Researcher: A histidine sits among tyrosines and lysines on a helical stretch of our target, a KGK family protein from Pleurocapsales.

Target: MELNEFLKQCEDDDVLCWKENLFKFKTIKYAIEYTFIHKIGNKITESLKQHHNINISDTNWFENGIPFSILKSGYKGWQKGKLKIKVVLEFEPDEPEKPESPLDDIRQDINEKNI

Starting antibody Fv: VH: QVQLVQSGAEVKKPGSSVKVSCKASGGTFSRLFISWVRQAPGQGLEWMGRIVIKYDIPNYAQKFQGRVTITADESTSTAYMELSSLRSEDTAVYYCASGNLYRSSDDDDFRIWGQGTMVTVSS VL: DIQMTQSPSSLSASVGDRVTITCRASQGDDDDVAWYQQKPGKAPKLLIYDTSRLHTGVPSRFSGSGSGTDFTFTISSLQPEDIATYYCQQDELASATFGGGTKVEIK

The two are predicted to dock like this:
């Protein structure tokens, strides 16, 4: 699972709040990794079997990827590779982050008023 | 391949606690779940709880909430289950079992079980 | 926690018979079921995971199916070595409840 720049700066024990529910960042990361990386690969495979009659025995869509060959329109041959799904979790702040240190503001005021 | 080796049999008095260890080898410990399952003599399997090693997050069956503590030590690749306030009905074989948080298509490490640890609670 | 109601609690069948065991979850949806075989004095052995997938090395006479709250485990042709107790397990993020077990014997 990949994180955006904001979340890369967060720690596992940082606290998230949804309405009145408080919980640690690691709890959501675990839920997402369990659901997508551990569980959902089988559901993708079953959907292909049930709805399109496509039988792919491999369910490792996320960790290692699944070997495939692709023939692109306008290209001369099959290209071998892997199909791999990546999960990205992002946080988008409503407002830009403010500078961390109010001391910088205080220091500037002191320098302007005193020598 | 993952292998799980548990600590030896224990005899305990009612009201005491027991801590069973489960040492993993042959894999990447941080990628594992470790579950604890018990079986009283002549009875079925009873899931007690699980810990996801990567995040150090335990989950407990409602029946054991408040009496069970599951922990892990990455430096020794060992998980622990501690059951407090023991009663005679806690007499059982206690198993650890592993799963992998990250599944692999060429991996046969699904649900590897330890050998079991007999815990006897008698007055 | 989800409850798993497994039936029958025991059965007796002849070699070659088709054996069917069922599990019903108290709540259904999106969770997989695993099936285990346990012989006396041994730890359980995984047979079926993700409802219908055979674990590596498990004979093809074993199969699983189902969806929602109703799951079925089948031995297409019972063999003498299949004498054991069988358990279903529902596995989800926060819990992994076992069924009560089914003891299978040969007539």
């Amino acid at each position: 699972m990949e994180l955006n720049e904001f979340l890369k700066q967060c720690e596992d024990d940082d606290v998230l709040c949804w309405k009145e529910n408080l919980f640690k960042f690691k709890t959501i990361k675990y839920a997402i990794e369990y659901t997508f990386i551990h569980k959902i690969g089988n559901k993708i495979t079953e959907s292909l079997k049930q709805h399109h009659n496509i039988n792919i025995s491999d369910t490792n869509w996320f960790e290692n990827g699944i070997p495939f060959s692709i023939l692109k329109s306008g290209y001369k041959g099959w290209q071998k590779g892997k199909l791999k799904i990546k999960v990205v979790l992002e946080f988008e702040p409503d407002e830009p982050e403010k500078p961390e240190s109010p001391l910088d503001d205080i220091r500037q005021d002191i320098n302007e008023k005193n020598i | 391949q993952v292998q799980l080796v548990q600590s030896g049999a224990e005899v305990k008095k009612p009201g005491s606690s027991v801590k069973v260890s489960c040492k993993a080898s042959g894999g990447t410990f941080s990628r594992l779940f470790i579950s604890w399952v018990r079986q009283a003599p002549g009875q079925g399997l009873e899931w007690m709880g699980r810990i996801v090693i990567k995040y150090d997050i335990p989950n407990y069956a409602q029946k054991f909430q408040g009496r069970v503590t599951i922990t892990a030590d990455e430096s020794t690749s060992t998980a622990y289950m501690e059951l407090s306030s023991l009663r005679s009905e806690d007499t059982a074989v206690y198993y650890c079992a592993s799963g992998n948080l990250y599944r692999s298509s060429d991996d046969d490490d699904f649900r590897i079980w330890g050998q079991g640890t007999m815990v006897t609670v008698s007055s | 926690d989800i409850q798993m109601t497994q039936s029958p609690s025991s059965l007796s069948a002849s070699v070659g018979d088709r054996v069917t065991i069922t599990c019903r979850a108290s709540q259904g949806d999106d969770d997989d079921v695993a099936w285990y075989q346990q012989k006396p004095g041994k730890a359980p052995k995984l047979l079926i995971y993700d409802t219908s997938r055979l674990h590596t090395g498990v004979p093809s006479r074993f199969s699983g199916s189902g969806s929602g709250t109703d799951f079925t485990f089948t031995i297409s042709s019972l063999q003498p070595e299949d004498i054991a107790t069988y358990y279903c397990q529902q596995d989800e993020l926060a819990s992994a409840t076992f069924g009560g077990g089914t003891k299978v014997e040969i007539k």

How does the antibody meet that stretch?

Modeller: All structures and binding outcomes here are computed, not measured. H: and L: mark the antibody's heavy and light chains, each numbered sequentially, and unprefixed residues are the target's. The heavy chain covers Tyr30, Glu33 and that histidine, His38, while the light chain reaches Lys39, Asn42 and Lys43.

Researcher: What does H:p.Phe33Tyr + H:p.Tyr55Arg + H:p.Leu101Asn + H:p.Arg103Leu do?

Modeller: It is predicted to weaken binding greatly. Originally, H:Tyr55 in CDR-H2 lies against Lys26, Lys29 and Tyr30 and hydrogen-bonds to Glu33, while the other three contact His38. No reliable pose emerges, so the cause is unclear.

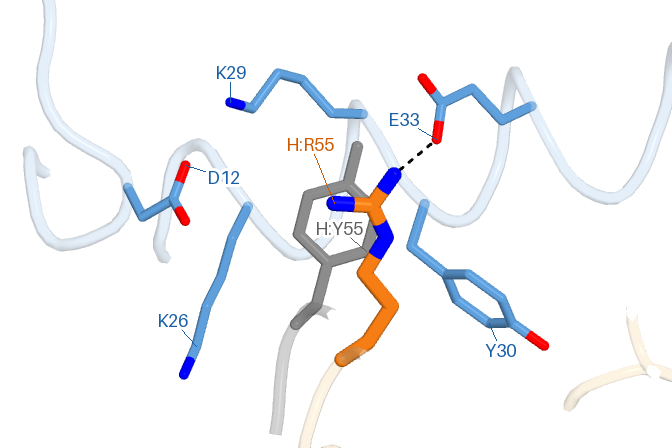
H:p.Tyr55Arg near Lys26, Tyr30 and Glu33, with the old side chain gray, the new one orange and target residues blue. Dashes in these pictures mark polar contacts in a single prediction; the text goes by what most predictions agree on, which may be fewer bonds.

Researcher: And H:p.Tyr55Asn alone?

Modeller: That is predicted to be very harmful, leaving no dependable pose. Asparagine can hydrogen-bond, but probably lacks the reach and broad surface of the ring.

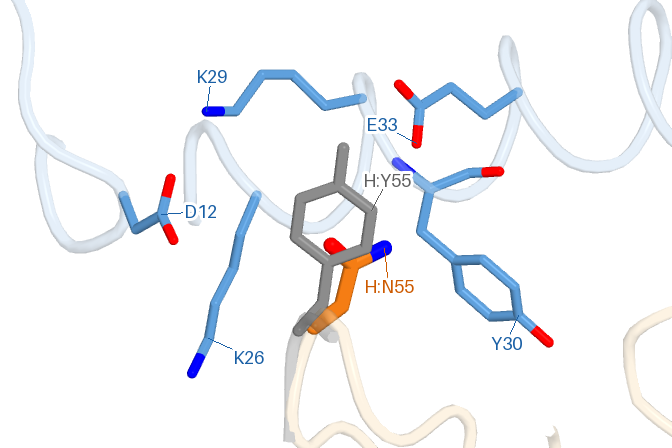
H:p.Tyr55Asn laid onto the earlier pose, beside Lys26, Tyr30 and Glu33.

Researcher: How about H:p.Val52Ile + H:p.Tyr55Phe + H:p.Asn100Leu + H:p.Leu101Phe?

Modeller: Affinity is expected to drop sharply, and the pose is uncertain. Phenylalanine lacks the hydroxyl for Glu33, but the mutations also alter H:Val52, against Tyr30, and two CDR-H3 residues whose backbones bond to His38.

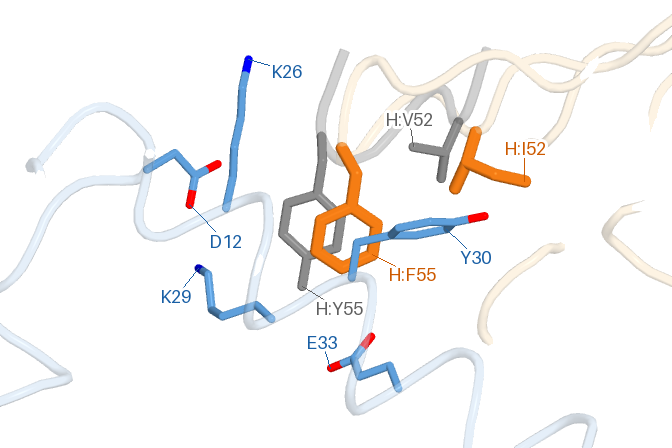
H:p.Tyr55Phe + H:p.Val52Ile near Lys26, Tyr30 and Glu33.

Researcher: What about H:p.Asn100Leu + H:p.Arg103Tyr + L:p.Asp30Pro?

Modeller: It is predicted to be harmless but no gain, so the start remains the running best. The pose shifts, with position H:103 trading His38 for backbone bonds to Thr59 and Asn60. H:Leu100 keeps its backbone bond to His38, while L:Pro30 loses the one to Lys43.

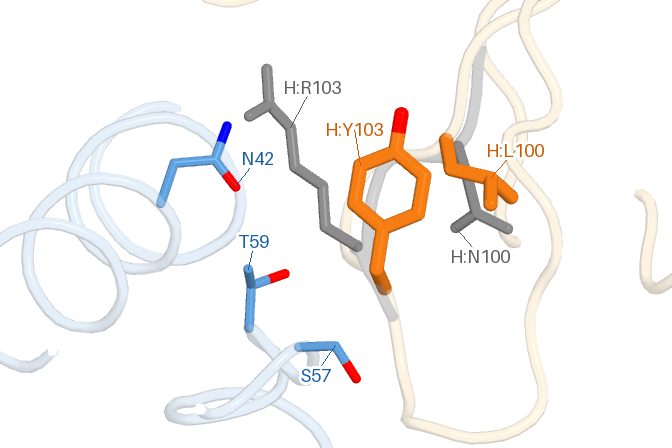
H:p.Arg103Tyr + H:p.Asn100Leu near Asn42, Ser57 and Thr59, with the old binder laid onto the new pose.

Researcher: And L:p.Leu93Asn, in CDR-L3?

Modeller: Predicted binding is about unchanged, and the mutation is not kept. Leucine touches Tyr30, Ala31 and Tyr34, asparagine only Tyr34. H:Leu101 gains contact with Tyr30, perhaps compensating.

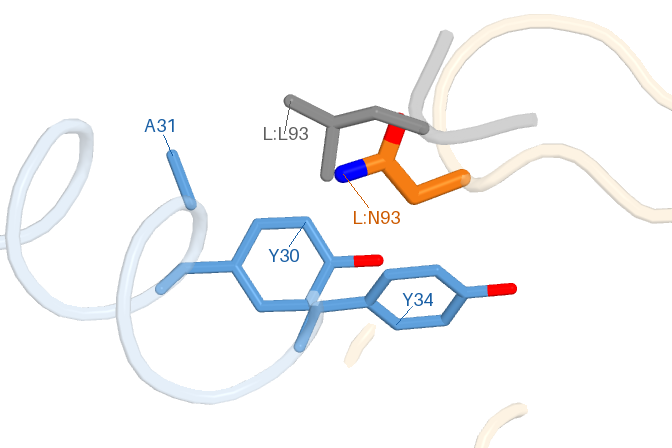
L:p.Leu93Asn beside Tyr30, Ala31 and Tyr34.

Researcher: What comes of H:p.Arg50Ile + H:p.Tyr55Asp + H:p.Leu101Ser?

Modeller: It is expected to reduce affinity severely, with no trustworthy pose. H:Arg50 only grazes Tyr30 and Tyr34 beforehand. Aspartate removes the H:55 ring and could repel Glu33, though its share is not isolated.

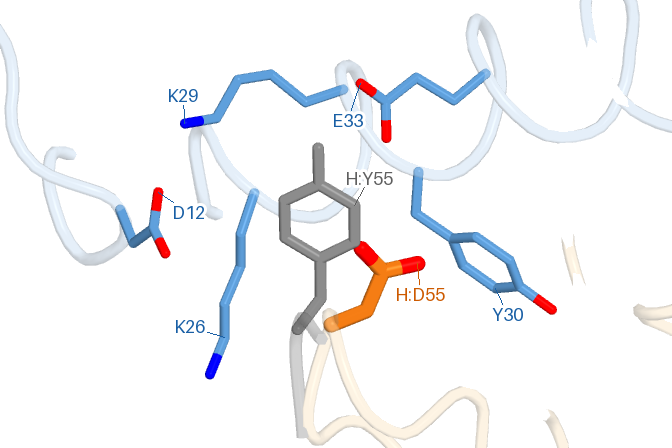
H:p.Tyr55Asp laid onto the earlier pose, near Lys26, Lys29 and Glu33.

Researcher: How does H:p.Phe33Met fare, in CDR-H1?

Modeller: It is predicted to be helpful and becomes the running best. Phenylalanine touches Tyr30, Tyr34 and His38, methionine only Tyr34. However, H:Leu101 now rests on Tyr30, and the L:Leu93 backbone bonds to it. A flexible side chain may let its neighbours settle closer.

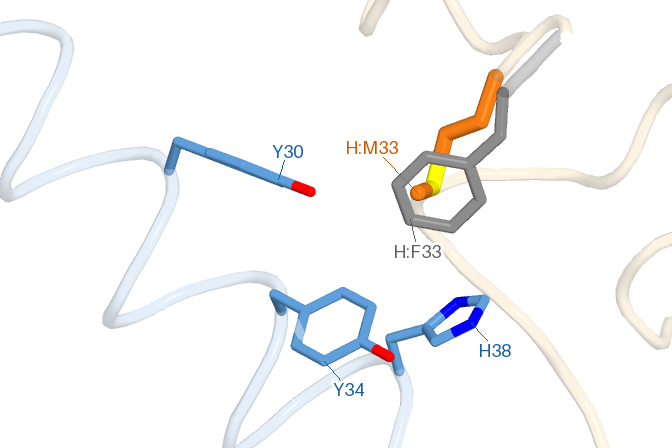
H:p.Phe33Met beside Tyr30, Tyr34 and His38.

Researcher: And H:p.Tyr55Phe + H:p.Asp56Tyr + H:p.Leu101Val + H:p.Ser105Arg?

Modeller: This is predicted to weaken binding, and the pose is unreliable. The hydroxyl for Glu33 goes again, alongside changes to residues near Lys26, Tyr30 and Thr59, so no single cause stands out.

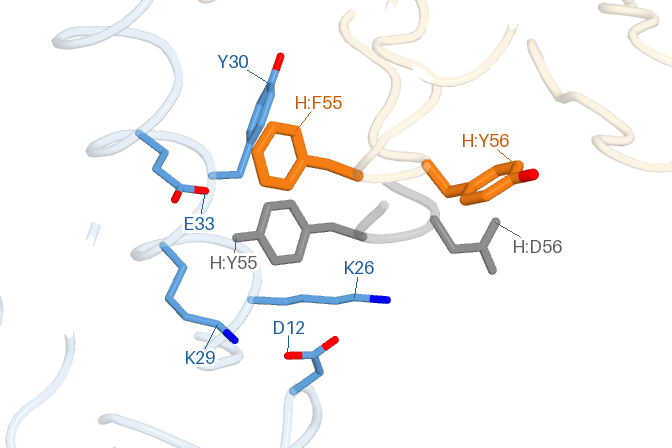
H:p.Tyr55Phe + H:p.Asp56Tyr near Lys26, Tyr30 and Glu33.

Researcher: What about L:p.Asp30Trp + L:p.Asp50Tyr + L:p.Ser52Lys + L:p.Leu93Asn?

Modeller: The set is expected to enhance affinity, and all four enter the running best. In CDR-L1, L:Trp30 replaces a backbone bond to Lys43 with packing across Thr35, Lys39, Ile40 and Lys43. Lysine's long hydrocarbon stem suits such a ring. In CDR-L2, L:Tyr50 adds a bond to the His38 backbone, and the previously idle L:52 position pairs with Glu46, though near Lys49. L:Asn93 sheds some packing. The credit belongs to the group.

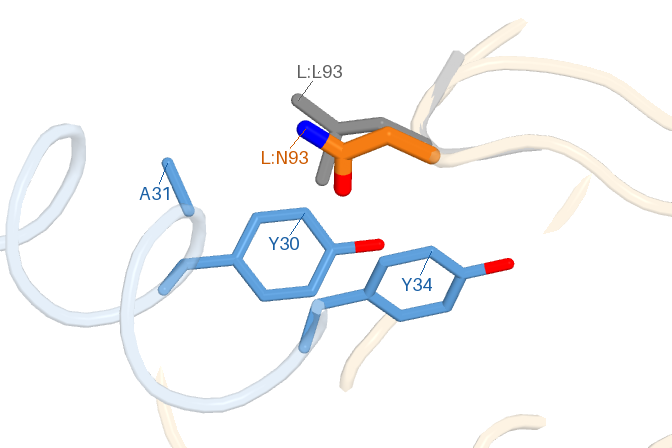
L:p.Leu93Asn near Tyr30, Ala31 and Tyr34.

Researcher: And H:p.Ser104Ile, in CDR-H3?

Modeller: It is predicted to be very harmful. Serine skims Asn60, and isoleucine merely skims Asn60, Glu63 and Asn64. H:Tyr102 loses packing with Glu33, and L:Trp30 with Lys43, suggesting that the bulk unsettles this arrangement.

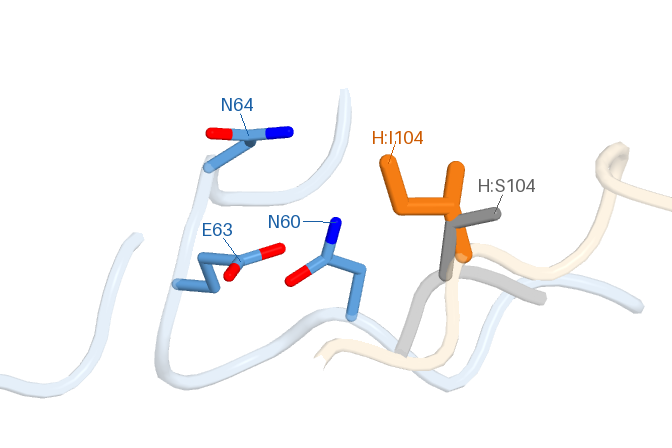
H:p.Ser104Ile beside Asn60, Glu63 and Asn64.

Researcher: What does L:p.Arg53Asn do?

Modeller: Binding is predicted to weaken. Arginine bonds to Asn42 and the Ser57 backbone and forms a salt bridge with Glu46. Asparagine only brushes Asn42, presumably lacking the necessary length and charge.

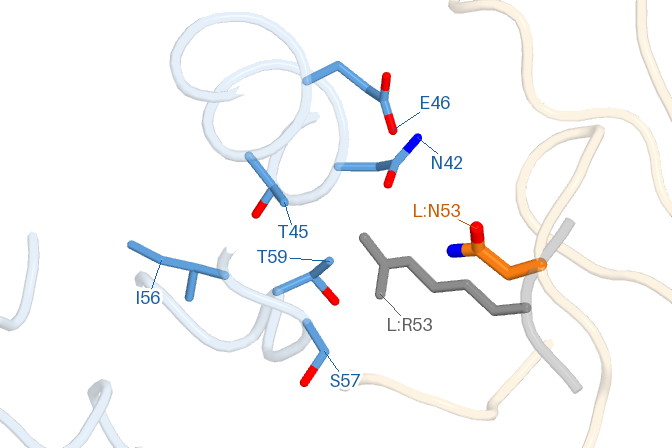
L:p.Arg53Asn near Asn42, Glu46 and Ser57.

Researcher: How about H:p.Arg31Met + H:p.Val52Leu + L:p.Asp31Glu?

Modeller: A large loss of affinity is expected, with no credible pose. Methionine cannot keep arginine's salt bridge to Glu63, and the others lengthen side chains facing Tyr30 and Lys43. Any could contribute.

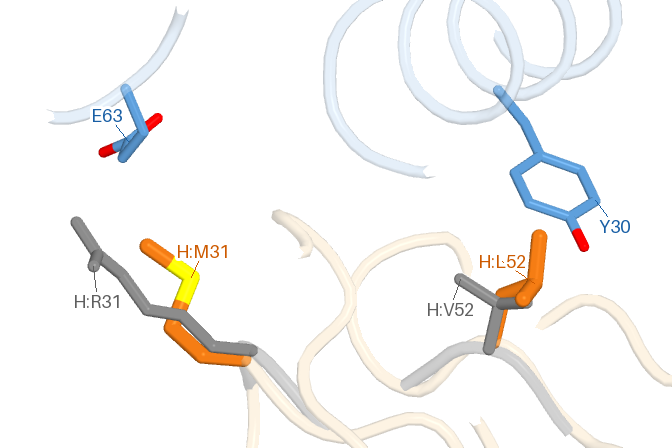
H:p.Val52Leu + H:p.Arg31Met laid onto the earlier pose, near Tyr30 and Glu63.

Researcher: And H:p.Ser104Asp + L:p.Asp32Glu + L:p.Tyr50Phe?

Modeller: That is predicted to be harmful. L:Glu32 preserves the Lys39 salt bridge, and H:Asp104, like serine, hardly engages. L:Phe50 still meets Asn42 but loses the bond to the His38 backbone, a plausible though unisolated cause.

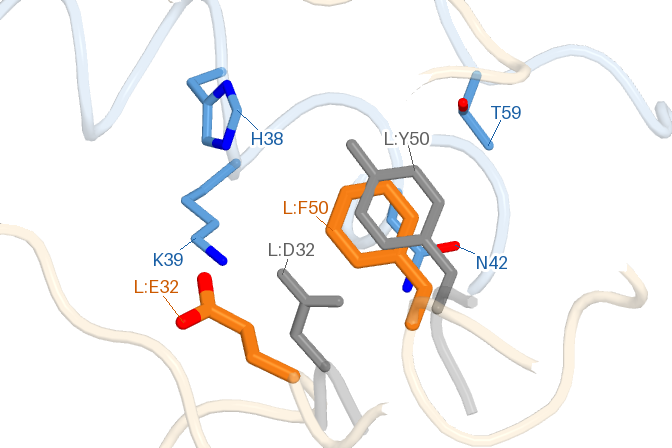
L:p.Tyr50Phe + L:p.Asp32Glu near His38, Lys39 and Asn42.

Researcher: What comes of H:p.Ser104Ile + L:p.Asp91Glu + L:p.Glu92Thr?

Modeller: It is predicted to strengthen binding and becomes the running best. H:Ile104 now lies against His38, its backbone bonding to Asn60. L:Glu91 and L:Thr92 retain backbone bonds to Lys39 and Tyr34, though aspartate's bond to Tyr34 goes. L:Asp29 gains a salt bridge to Lys39, while H:Arg31 loses its own to Glu63. Since isoleucine alone is predicted to hurt, the CDR-L3 mutations may let it seat differently.

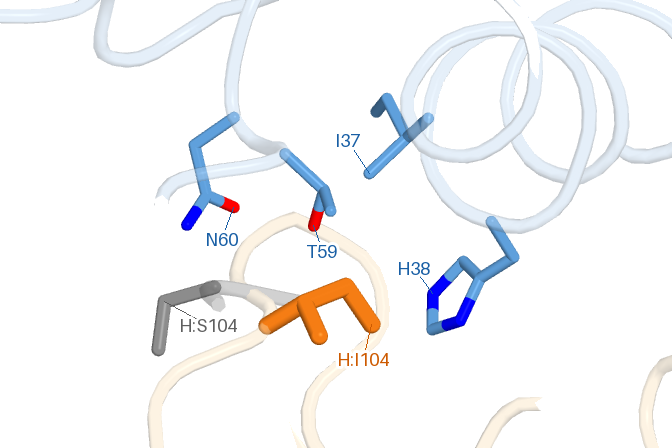
H:p.Ser104Ile near Ile37, His38 and Asn60.

Researcher: And H:p.Met33Ile + H:p.Leu101Phe + L:p.Thr92Asp + L:p.Asn93Leu?

Modeller: This is expected to reduce affinity. H:Phe101 adds Glu33 and Ile37 to its contacts, and L:Leu93 adds Ala31, but H:Ile33 and L:Asp92 nearly let go of Tyr34. The L:Asp29 salt bridge and the H:Asn100 bond to His38 also vanish. Those losses seem to outweigh the extra packing.

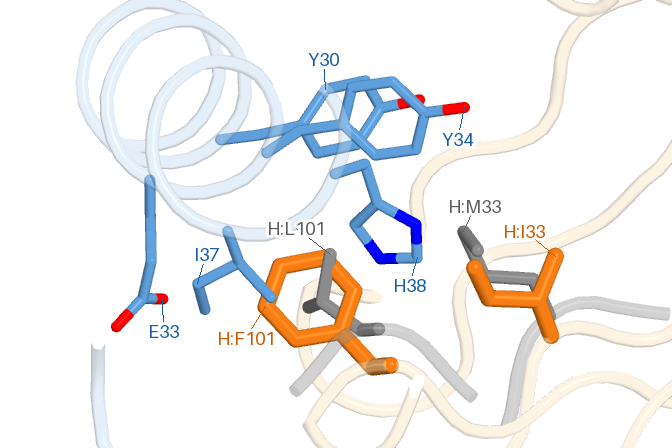
H:p.Leu101Phe + H:p.Met33Ile near Tyr30, Tyr34 and His38.

Researcher: What about H:p.Tyr102Gln + L:p.Trp30Arg + L:p.Asn93Ile?

Modeller: It is predicted to weaken binding greatly. H:Tyr102 bonds to Glu33 and covers Ile37 and Glu63, whereas glutamine keeps only Glu63. L:Arg30 leaves the Lys39–Lys43 patch, perhaps repelled. L:Ile93 adds Ala31, apparently too little to offset two lost rings.

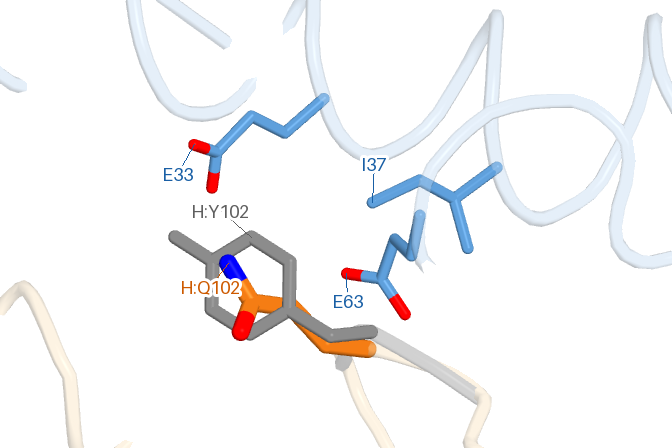
H:p.Tyr102Gln beside Glu33, Ile37 and Glu63.

Researcher: And H:p.Arg50Glu + H:p.Val52Leu + L:p.Trp30Gln?

Modeller: The set is predicted to be very harmful, and no firm pose results. It replaces an arginine now bonded to Tyr30, enlarges the valine against that ring and removes the tryptophan over Ile40. Their effects cannot be separated.

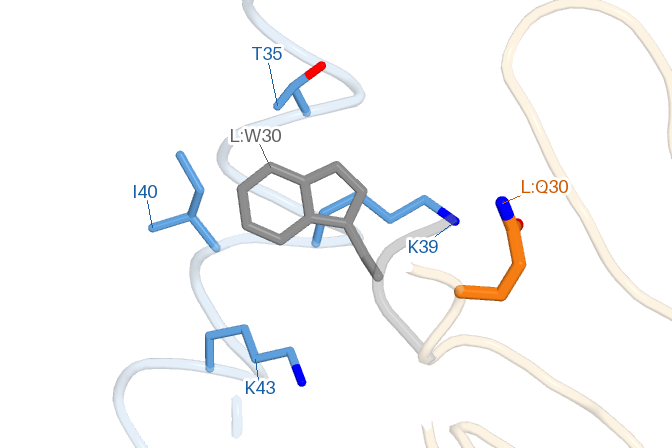
L:p.Trp30Gln laid onto the earlier pose, near Lys39, Ile40 and Lys43.

Researcher: Which design stands best overall?

Modeller: The one combining the three retained rounds: H:p.Phe33Met + H:p.Ser104Ile + L:p.Asp30Trp + L:p.Asp50Tyr + L:p.Ser52Lys + L:p.Asp91Glu + L:p.Glu92Thr + L:p.Leu93Asn. It is predicted to bind far better than the start, with a confidently modelled interface.

Final design: VH: QVQLVQSGAEVKKPGSSVKVSCKASGGTFSRLMISWVRQAPGQGLEWMGRIVIKYDIPNYAQKFQGRVTITADESTSTAYMELSSLRSEDTAVYYCASGNLYRISDDDDFRIWGQGTMVTVSS VL: DIQMTQSPSSLSASVGDRVTITCRASQGDWDDVAWYQQKPGKAPKLLIYYTKRLHTGVPSRFSGSGSGTDFTFTISSLQPEDIATYYCQQETNASATFGGGTKVEIK

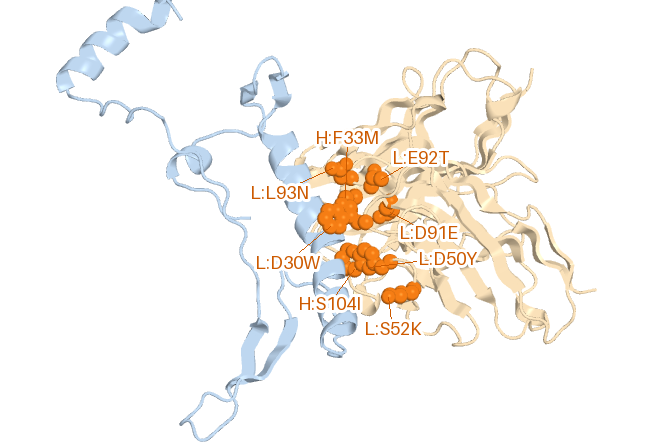
The final complex, with the target pale blue, the binder pale orange and side chains differing from the start as orange spheres.

Researcher: What does this target want from a binder?

Modeller: The predictions favor tyrosines at H:55 and H:102, each combining packing with a bond to Glu33. Around Tyr30 and Tyr34, they favor flexible methionine at H:33 and retaining H:Arg50 and H:Val52. His38 takes backbone bonds from H:100 and H:101 and a hydrogen bond from L:Tyr50. Lys39 and Lys43 suit tryptophan at L:30 flanked by aspartates, and Asn42 suits a long donor, L:Arg53.

The predictions argue against shortening H:55 or L:53, and against adding H:Ile104 without its CDR-L3 partners. On evidence from combined mutations only, they also disfavor removing the tyrosine hydroxyls, enlarging H:52 or replacing L:Trp30 with a polar or positive side chain.